Scientist: The starting design is an 80-residue minibinder, and the target is an acyl-CoA thioesterase from Rhodohalobacter sp. SW132.

Target sequence: MICTSIQIKPISLLKNTFQPNEFFHKTSVDIRFRDLDPLQHVNNAVFNTYFEEARIRFIQTIPELHSSMQNGFSFVLAHLDLKYIKPVLYDEKISVYSSLKEVGNSSVTGIQAIFNQKGEIKAVAQTTGVWYDVKKKRPAKLPDISNLDQYFLKSSDG

Starting design: SQRITLDLESFATAVPPGASLEERKQALARNYRWRLSILENHGVASEENKRRLRRKFGEVLARYHSPEVVREIFEIAARQ

Computed backbone of the complex, before any changes:
């Protein structure tokens, strides 16, 4: 059973400030006319779609994961933490930035943010996926990933 | 599982410098409505959650605006 919880807080548990240059991967968003609500905003329901597409494209750049996915492995979404900050206006250009945050034995936590052309942050997503053997229908150990650190969020103090 | 967080602090500073009080009230009312729509789109717009959103949003507004202005913002939002 999938459960959705809501936090309505002045201060979020997710970091509320990022910069685009802290991230490894950038995906440009093609905002479709049907993504807009009647009042000039991008419908908030599509933000998750933008994050999902960007995750797929980011993972494809990691050869060990891409190769294993062609051989019957995949991520299963275990947790999504989605933080809405500001609406996206119809005349803004946005991109999704993606990096890894944590890597466990069978899990990966990624961090993503939507920024406009002026570097204004709109939303943040943190997603935990479990590496899964699709045929055996059970979790599996992640393949070893060369130069793993390159995919991680860059430290602002390092 | 899925967790949805509404960051309320960032909107208080999002209104352009030089905006009139009326322009600020309109912008803040639209922001409140936008956050209500997030609850609705995720299927978590219970009466309890709408009450919590109104209370927390009002608490942030009260750091920057008088009680009357806060009331007016919610009145504008109710008409939208």
């Amino acid at each position: 059973m999938i459960c959705t919880s809501i936090q309505i807080k002045p201060i979020s548990l997710l970091k509320n400030t990022f910069q685009p240059n802290e991230f490894f991967h950038k995906t440009s968003v093609d905002i479709r006319f049907r993504d807009l609500d009647p009042l000039q905003h991008v419908n908030n329901a599509v933000f998750n779609t933008y994050f999902e597409e960007a995750r797929i494209r980011f993972i494809q750049t990691i050869p060990e994961l891409h190769s294993s996915m062609q051989n019957g492995f995949s991520f299963v979404l275990a947790h999504l933490d989605l933080k809405y900050i500001k609406p996206v206006l119809y005349d803004e250009k946005i991109s999704v930035y993606s990096s890894l945050k944590e890597v466990g034995n069978s899990s990966v936590t990624g961090i993503q943010a939507i920024f406009n052309q002026k570097g204004e942050i709109k939303a943040v997503a943190q997603t935990t996926g479990v590496w899964y053997d699709v045929k055996k229908k059970r979790p599996a150990k992640l393949p070893d990933i060369s130069n793993l650190d390159q995919y991680f969020l860059k430290s602002s103090d390092g | 599982s899925q967790r949805i967080t509404l960051d309320l602090e960032s909107f208080a500073t999002a209104v352009p410098p030089g905006a009139s009080l009326e322009e600020r009230k309109q912008a803040l009312a639209r922001n409140y409505r936008w956050r209500l729509s997030i609850l609705e789109n995720h299927g978590v717009a219970s009466e309890e959650n709408k009450r919590r959103l109104r209370r927390k949003f009002g608490e942030v507004l009260a750091r920057y605006h008088s009680p009357e202005v806060v009331r007016e913002i919610f009145e504008i939002a109710a008409r939208q």

How does it sit on the target?

Colleague: That is unclear. It has an N-terminal strand followed by helices, but no reliable placement. All structures and outcomes here are computed, with no experiment behind them.

Scientist: Is a candidate with W34Y and N41D predicted to bind more or less avidly than the starting design?

Colleague: About equally, so the start remains the parent, our best design so far. Both mutations are in the binder's second helix, one shrinking an aromatic ring system and the other adding negative charge. Neither design has a dependable pose to interpret.

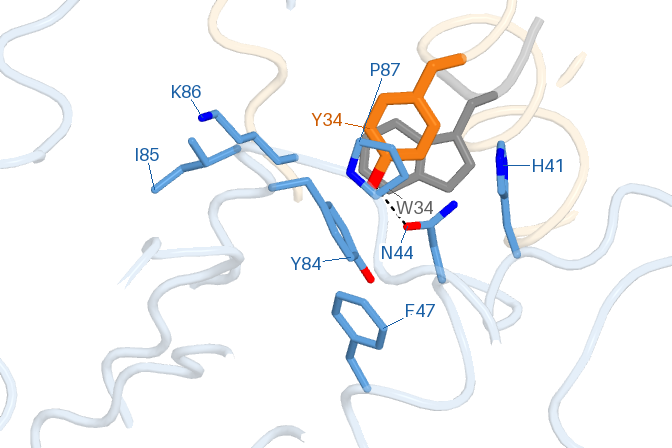
W34Y near target H41, N44 and P87, with the old side chain gray, the new one orange and target residues blue. The close-ups each come from a single predicted structure, whose polar contacts are dashed; the text counts only contacts that most of the models share.

Scientist: Does W34Y alone weaken or strengthen predicted binding?

Colleague: Neither, and it is set aside. The placement is as uncertain with tyrosine as with tryptophan.

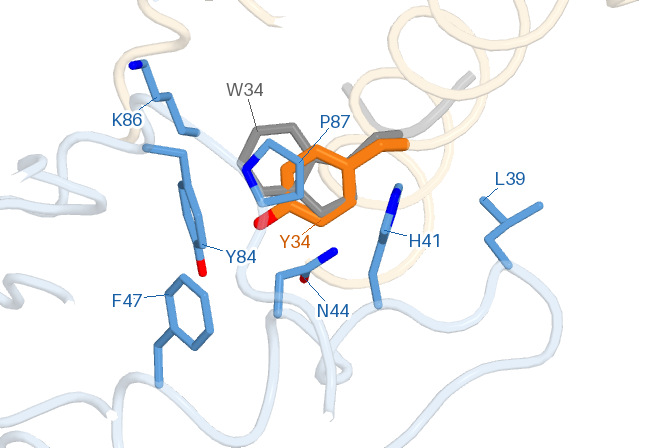
W34Y with target L39, H41, N44 and P87.

Scientist: How does a candidate with I4H, T5H and L39V compare in predicted affinity?

Colleague: It falls short of the parent. The histidines replace beta-branched residues, which generally suit strands, and valine shortens a side chain in the second helix. The strand may suffer, but without a trustworthy pose that is a guess.

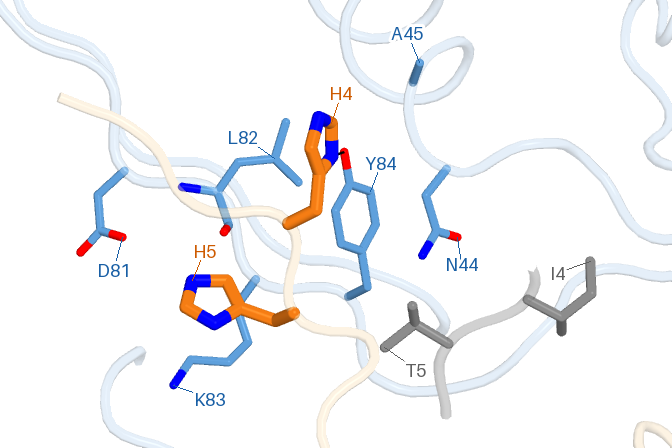
I4H and T5H with target D81, L82, K83 and Y84, the old binder laid onto the new pose.

Scientist: Going by the predictions, would I regret ordering D7E?

Colleague: No, modelled binding improves, and this becomes the parent. The binder now has a defined pose, with E7 in its strand making a backbone hydrogen bond to the target's Y84. Glutamate keeps the charge and generally suits strands better than aspartate, which may help that pairing form.

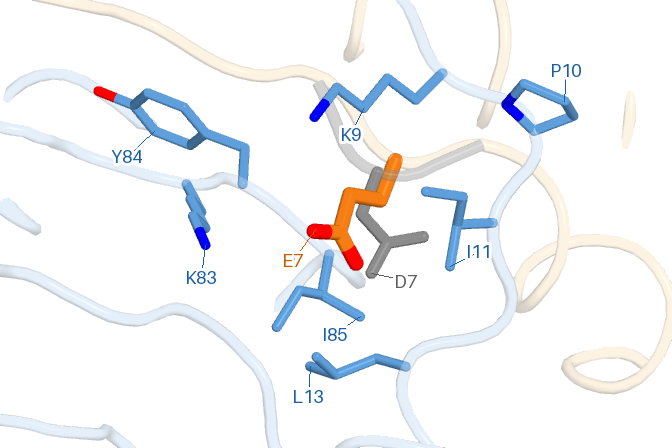
D7E with target K9, K83, Y84 and I85.

Scientist: Does R30Q hurt predicted binding?

Colleague: No, it is essentially unchanged, and the parent stays. In the second helix, R30 rests against the target's L39, while the shorter glutamine only grazes L39 and H41. The binder's S1 also loses a hydrogen bond to the target's H79. Both contacts seem dispensable here.

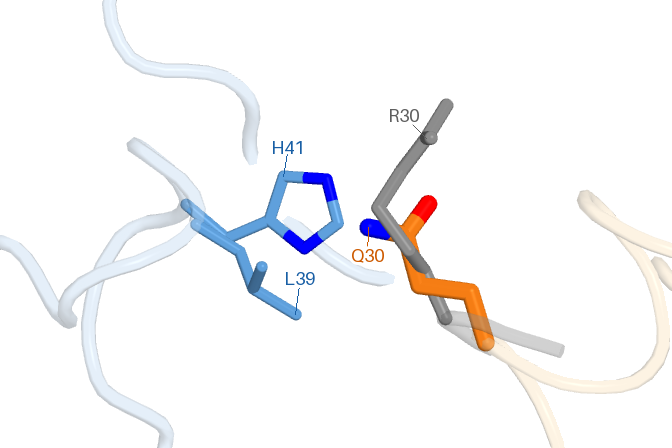
R30Q with target L39 and H41.

Scientist: Do S37V and V60A together undermine the parent's predicted binding?

Colleague: No, the candidate keeps pace, though it isn't adopted. Valine at 37, in the second helix, cannot make serine's hydrogen bond to the target's N44. Alanine at 60, in the third, loses valine's contact with the target's P10. The binder's E7 gains packing against the target's I85, which may compensate.

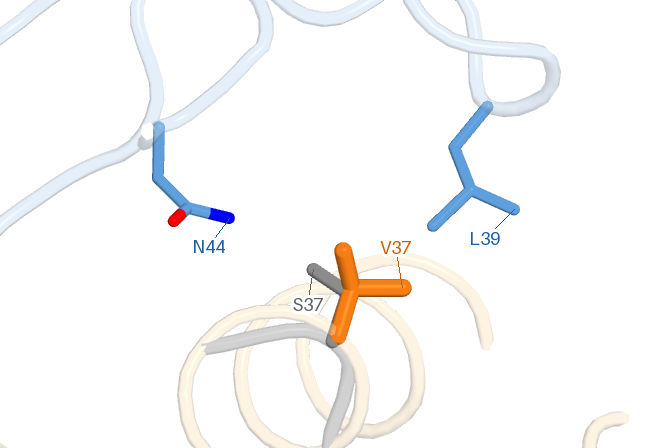
S37V with target L39 and N44.

Scientist: With R3N and E7A, should we expect more or less avid binding?

Colleague: Less avid, so both are dropped. In the parent's strand, R3 forms a salt bridge with the target's D81 and backbone hydrogen bonds with its L80 and L82, while E7 pairs with its Y84. With both long, charged side chains gone, the pose becomes uncertain. The effects of the two mutations can't be separated.

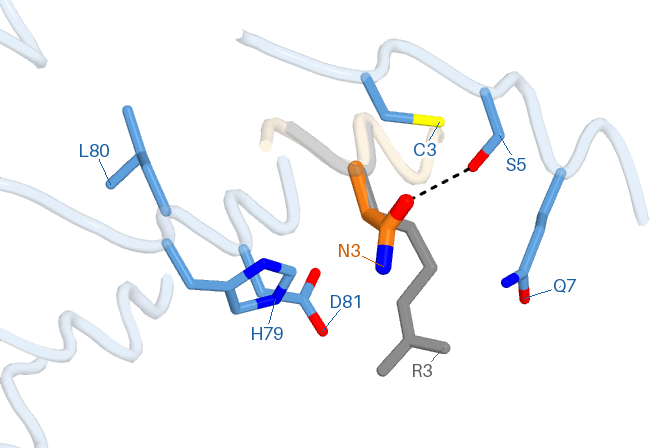
R3N with target Q7, L80 and D81.

Scientist: Do T5E and S37K weaken or strengthen modelled binding?

Colleague: They weaken it, and the parent stands. The binder's T5 pairs through its backbone with the target's L82 and Y84 and lies against Q7, K9 and K83, while S37 hydrogen-bonds to the target's N44. The candidate has no reliable pose. Either new charge might be responsible, and nearby target lysines are evidently no guarantee that a glutamate helps.

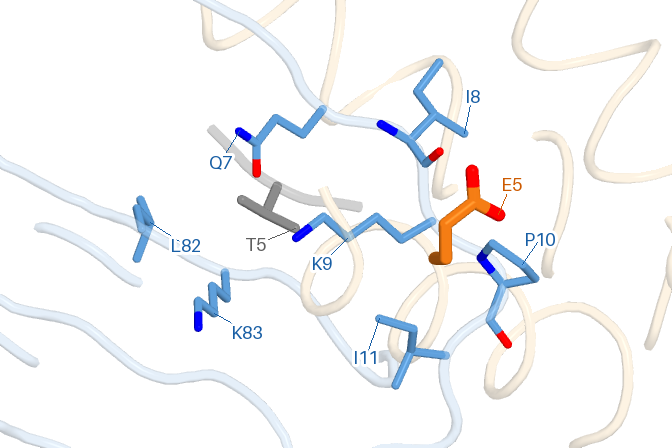
T5E with target Q7, K9, L82 and K83, the candidate laid onto the earlier design's pose.

Scientist: How does the predicted affinity compare with Q2N and L6I?

Colleague: The candidate outperforms the parent and replaces it. Both strand positions keep their backbone bonds, 2 to the target's C3 and S5, and 6 to its Q7 and K9. Asparagine adds contact with the target's I2. Isoleucine still touches the target's I6 but loses its I8 and Y84. Elsewhere, binder E7, L8 and N41 gain packing on target I85, P10 and A45, respectively. Beta branching may steady the strand, though neither mutation is isolated.

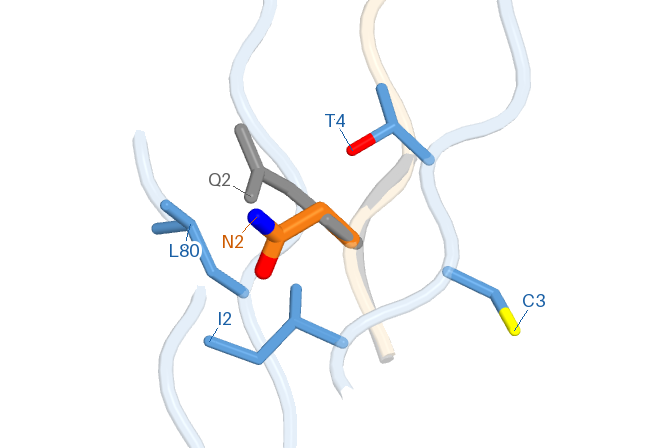
Q2N with target I2, C3, T4 and L80.

Scientist: Would the predictions make me regret R3H with E7Q?

Colleague: Probably, as modelled binding gets worse and the candidate is dropped. Histidine keeps the backbone pairing and the contact with the target's D81, but hydrogen-bonds to the target's S5 instead of Q7. Glutamine keeps all of glutamate's contacts. That explains little, though losing charges complementary to the target's D81 and K83 may matter.

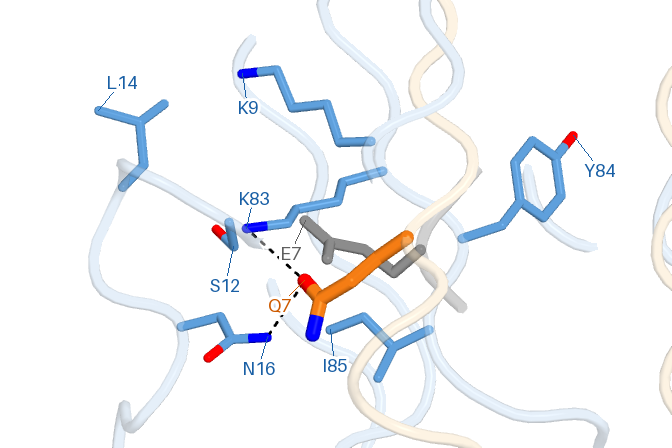
E7Q with target K83, Y84 and I85.

Scientist: Does combining R3A, E7D and V60I hurt predicted binding?

Colleague: Yes, so the parent stays. Alanine loses arginine's hydrogen bond to the target's Q7, and isoleucine at 60 loses contact with its P10. The binder's T5 and I6 lose their hold on the target's K9, and the binder's I6 also leaves the target's I6. Aspartate gains a salt bridge with the target's K83, but that doesn't rescue the combination.

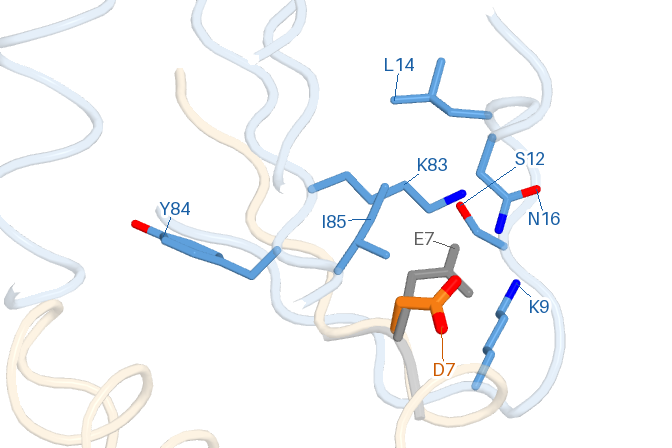
E7D with target K83, Y84 and I85.

Scientist: Do R35L and S37Q undermine what the parent is predicted to do well?

Colleague: No, they build on it with a large predicted gain, giving a new parent. In the second helix, leucine gives up arginine's hydrogen bond to the backbone of the target's I85. Glutamine trades serine's bond to the target's N44 for packing on its A45. The binder's F11 now lies against the target's Y84 and K86, and R30 forms a salt bridge with the target's D37, while the binder's I4 and I6 lose some packing. The helices may be seating better, but neither mutation can claim the credit alone.

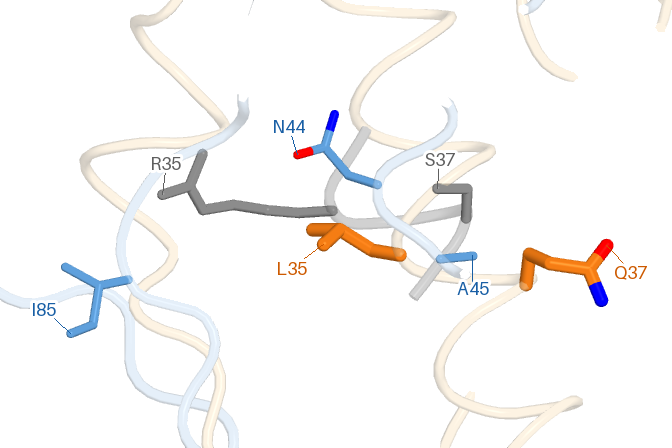
S37Q and R35L with target N44, A45 and I85.

Scientist: Is E7D by itself predicted to bind more or less avidly?

Colleague: Less avidly, so glutamate stays. Aspartate keeps the backbone bond to the target's Y84 and the contact with I85, but no longer packs against K83. The binder's R30 also loses the target's H41. With charge unchanged, glutamate's extra length or its strand preference is the likely difference.

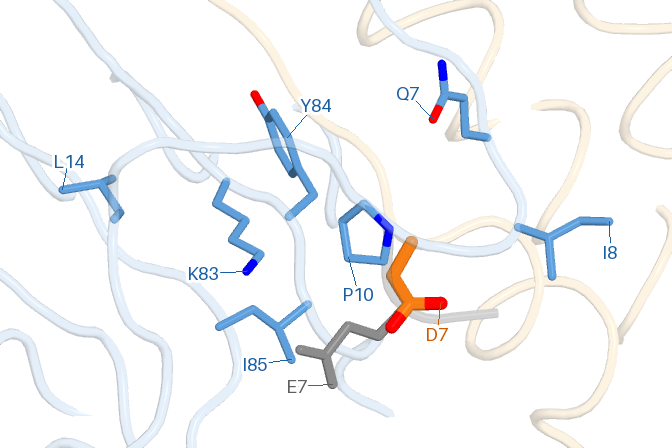
E7D with target K83, Y84 and I85.

Scientist: Does T5V weaken or strengthen computed binding?

Colleague: It weakens it and is dropped. Valine keeps threonine's bonds to the target's L82 and Y84, and adds contact with S12. But the binder's N2 loses its backbone bond to the target's S5, and its I4 and I6 lose theirs to the target's Q7. Binder L8, L53 and K56 gain packing on the target's I6, apparently too little to offset the disturbed pairing. Both side chains are beta-branched, so threonine's polarity may matter.

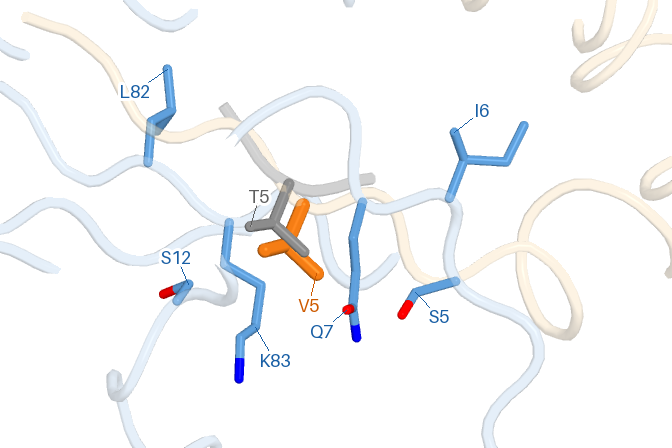
T5V with target Q7, S12, L82 and K83.

Scientist: How does a candidate with S10G, A45G and V70I compare in expected affinity?

Colleague: It outperforms the parent and is carried forward. In the first helix, S10 hydrogen-bonds to the backbone of the target's I85 and rests on K86, whereas glycine only brushes that loop. Binder positions 45, in a loop, and 70, in the fourth helix, make no lasting target contact before or after. The binder's I4 regains packing on the target's I6 and L82, and its I6 on the target's I6. Meanwhile S1 loses a bond to the target's H79, and R30 its salt bridge. The benefit may be indirect, and no single mutation is isolated.

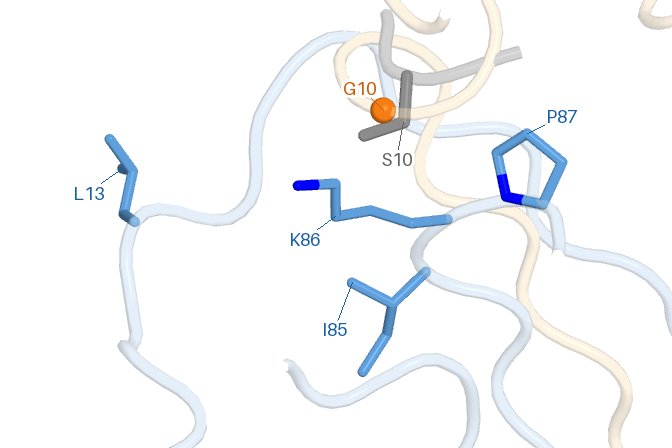
S10G with target I85, K86 and P87.

Scientist: Given the predictions, would I regret H42L with K56A?

Colleague: Probably, since modelled binding worsens and neither is kept. In the second helix, H42 lies against the target's N48 and Y84 and hydrogen-bonds to Y84, while leucine keeps only the Y84 packing. In the third, K56 lies against the target's I8, which alanine hardly reaches. Packing between the two chains' I6 residues goes too. New contacts from binder S1, W34 and N41 to target H79, D37 and A45 don't appear to make up for this.

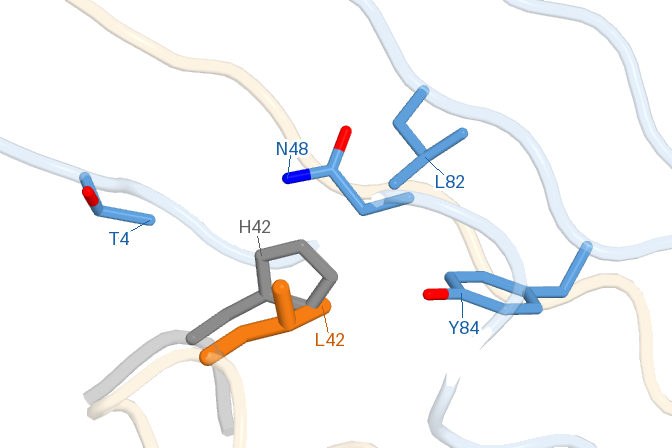
H42L with target N48, L82 and Y84.

Scientist: Which design comes out best overall?

Colleague: The one carrying Q2N, L6I, D7E, S10G, R35L, S37Q, A45G and V70I. It is predicted to bind far better than the start, with a confidently modelled interface.

Final design: SNRITIELEGFATAVPPGASLEERKQALARNYRWLLQILENHGVGSEENKRRLRRKFGEVLARYHSPEVIREIFEIAARQ

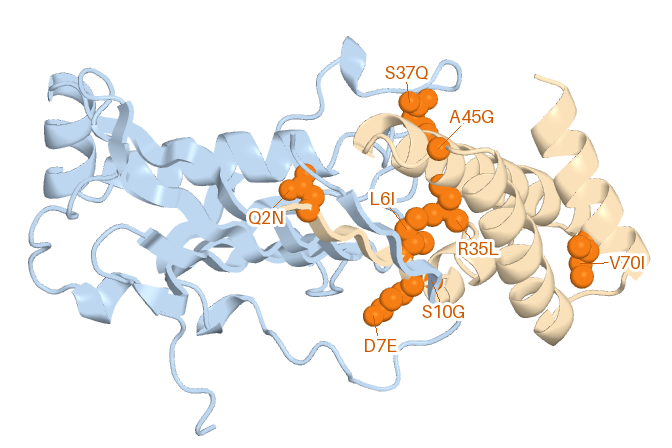
The whole final complex, with the target pale blue, the binder pale orange and side chains that differ from the start as orange spheres.

Scientist: So what does this target want from a binder?

Colleague: The predictions favor a strand that pairs on both sides. Binder positions 1, 3, 5 and 7 bond to the target's backbone from A78 to Y84, while 2, 4 and 6 bond along C3 to K9. They favor arginine at 3 facing the target's D81, threonine at 5, and glutamate at 7 reaching its K83. On the other side, the best design has asparagine at 2 and hydrophobic, beta-branched isoleucines at 4 and 6, against the target's I6 and Y84.

The helices add packing. The binder's aromatic F11 and W34 meet the target's P87 and nearby residues, Q37 and I38 cover its A45, and H42 offers a polar ring to its Y84. The binder's L8, R52, L53 and K56 gather around the target's I8. Leucine at 35 with glutamine at 37 is favored as a pair.

The clearest things to avoid are aspartate at 7 and valine at 5. Replacing R3, or H42 and K56, also lowers predicted binding, though only in combinations. Above all, the predictions favor preserving the strand pairing over adding a stray contact or salt bridge.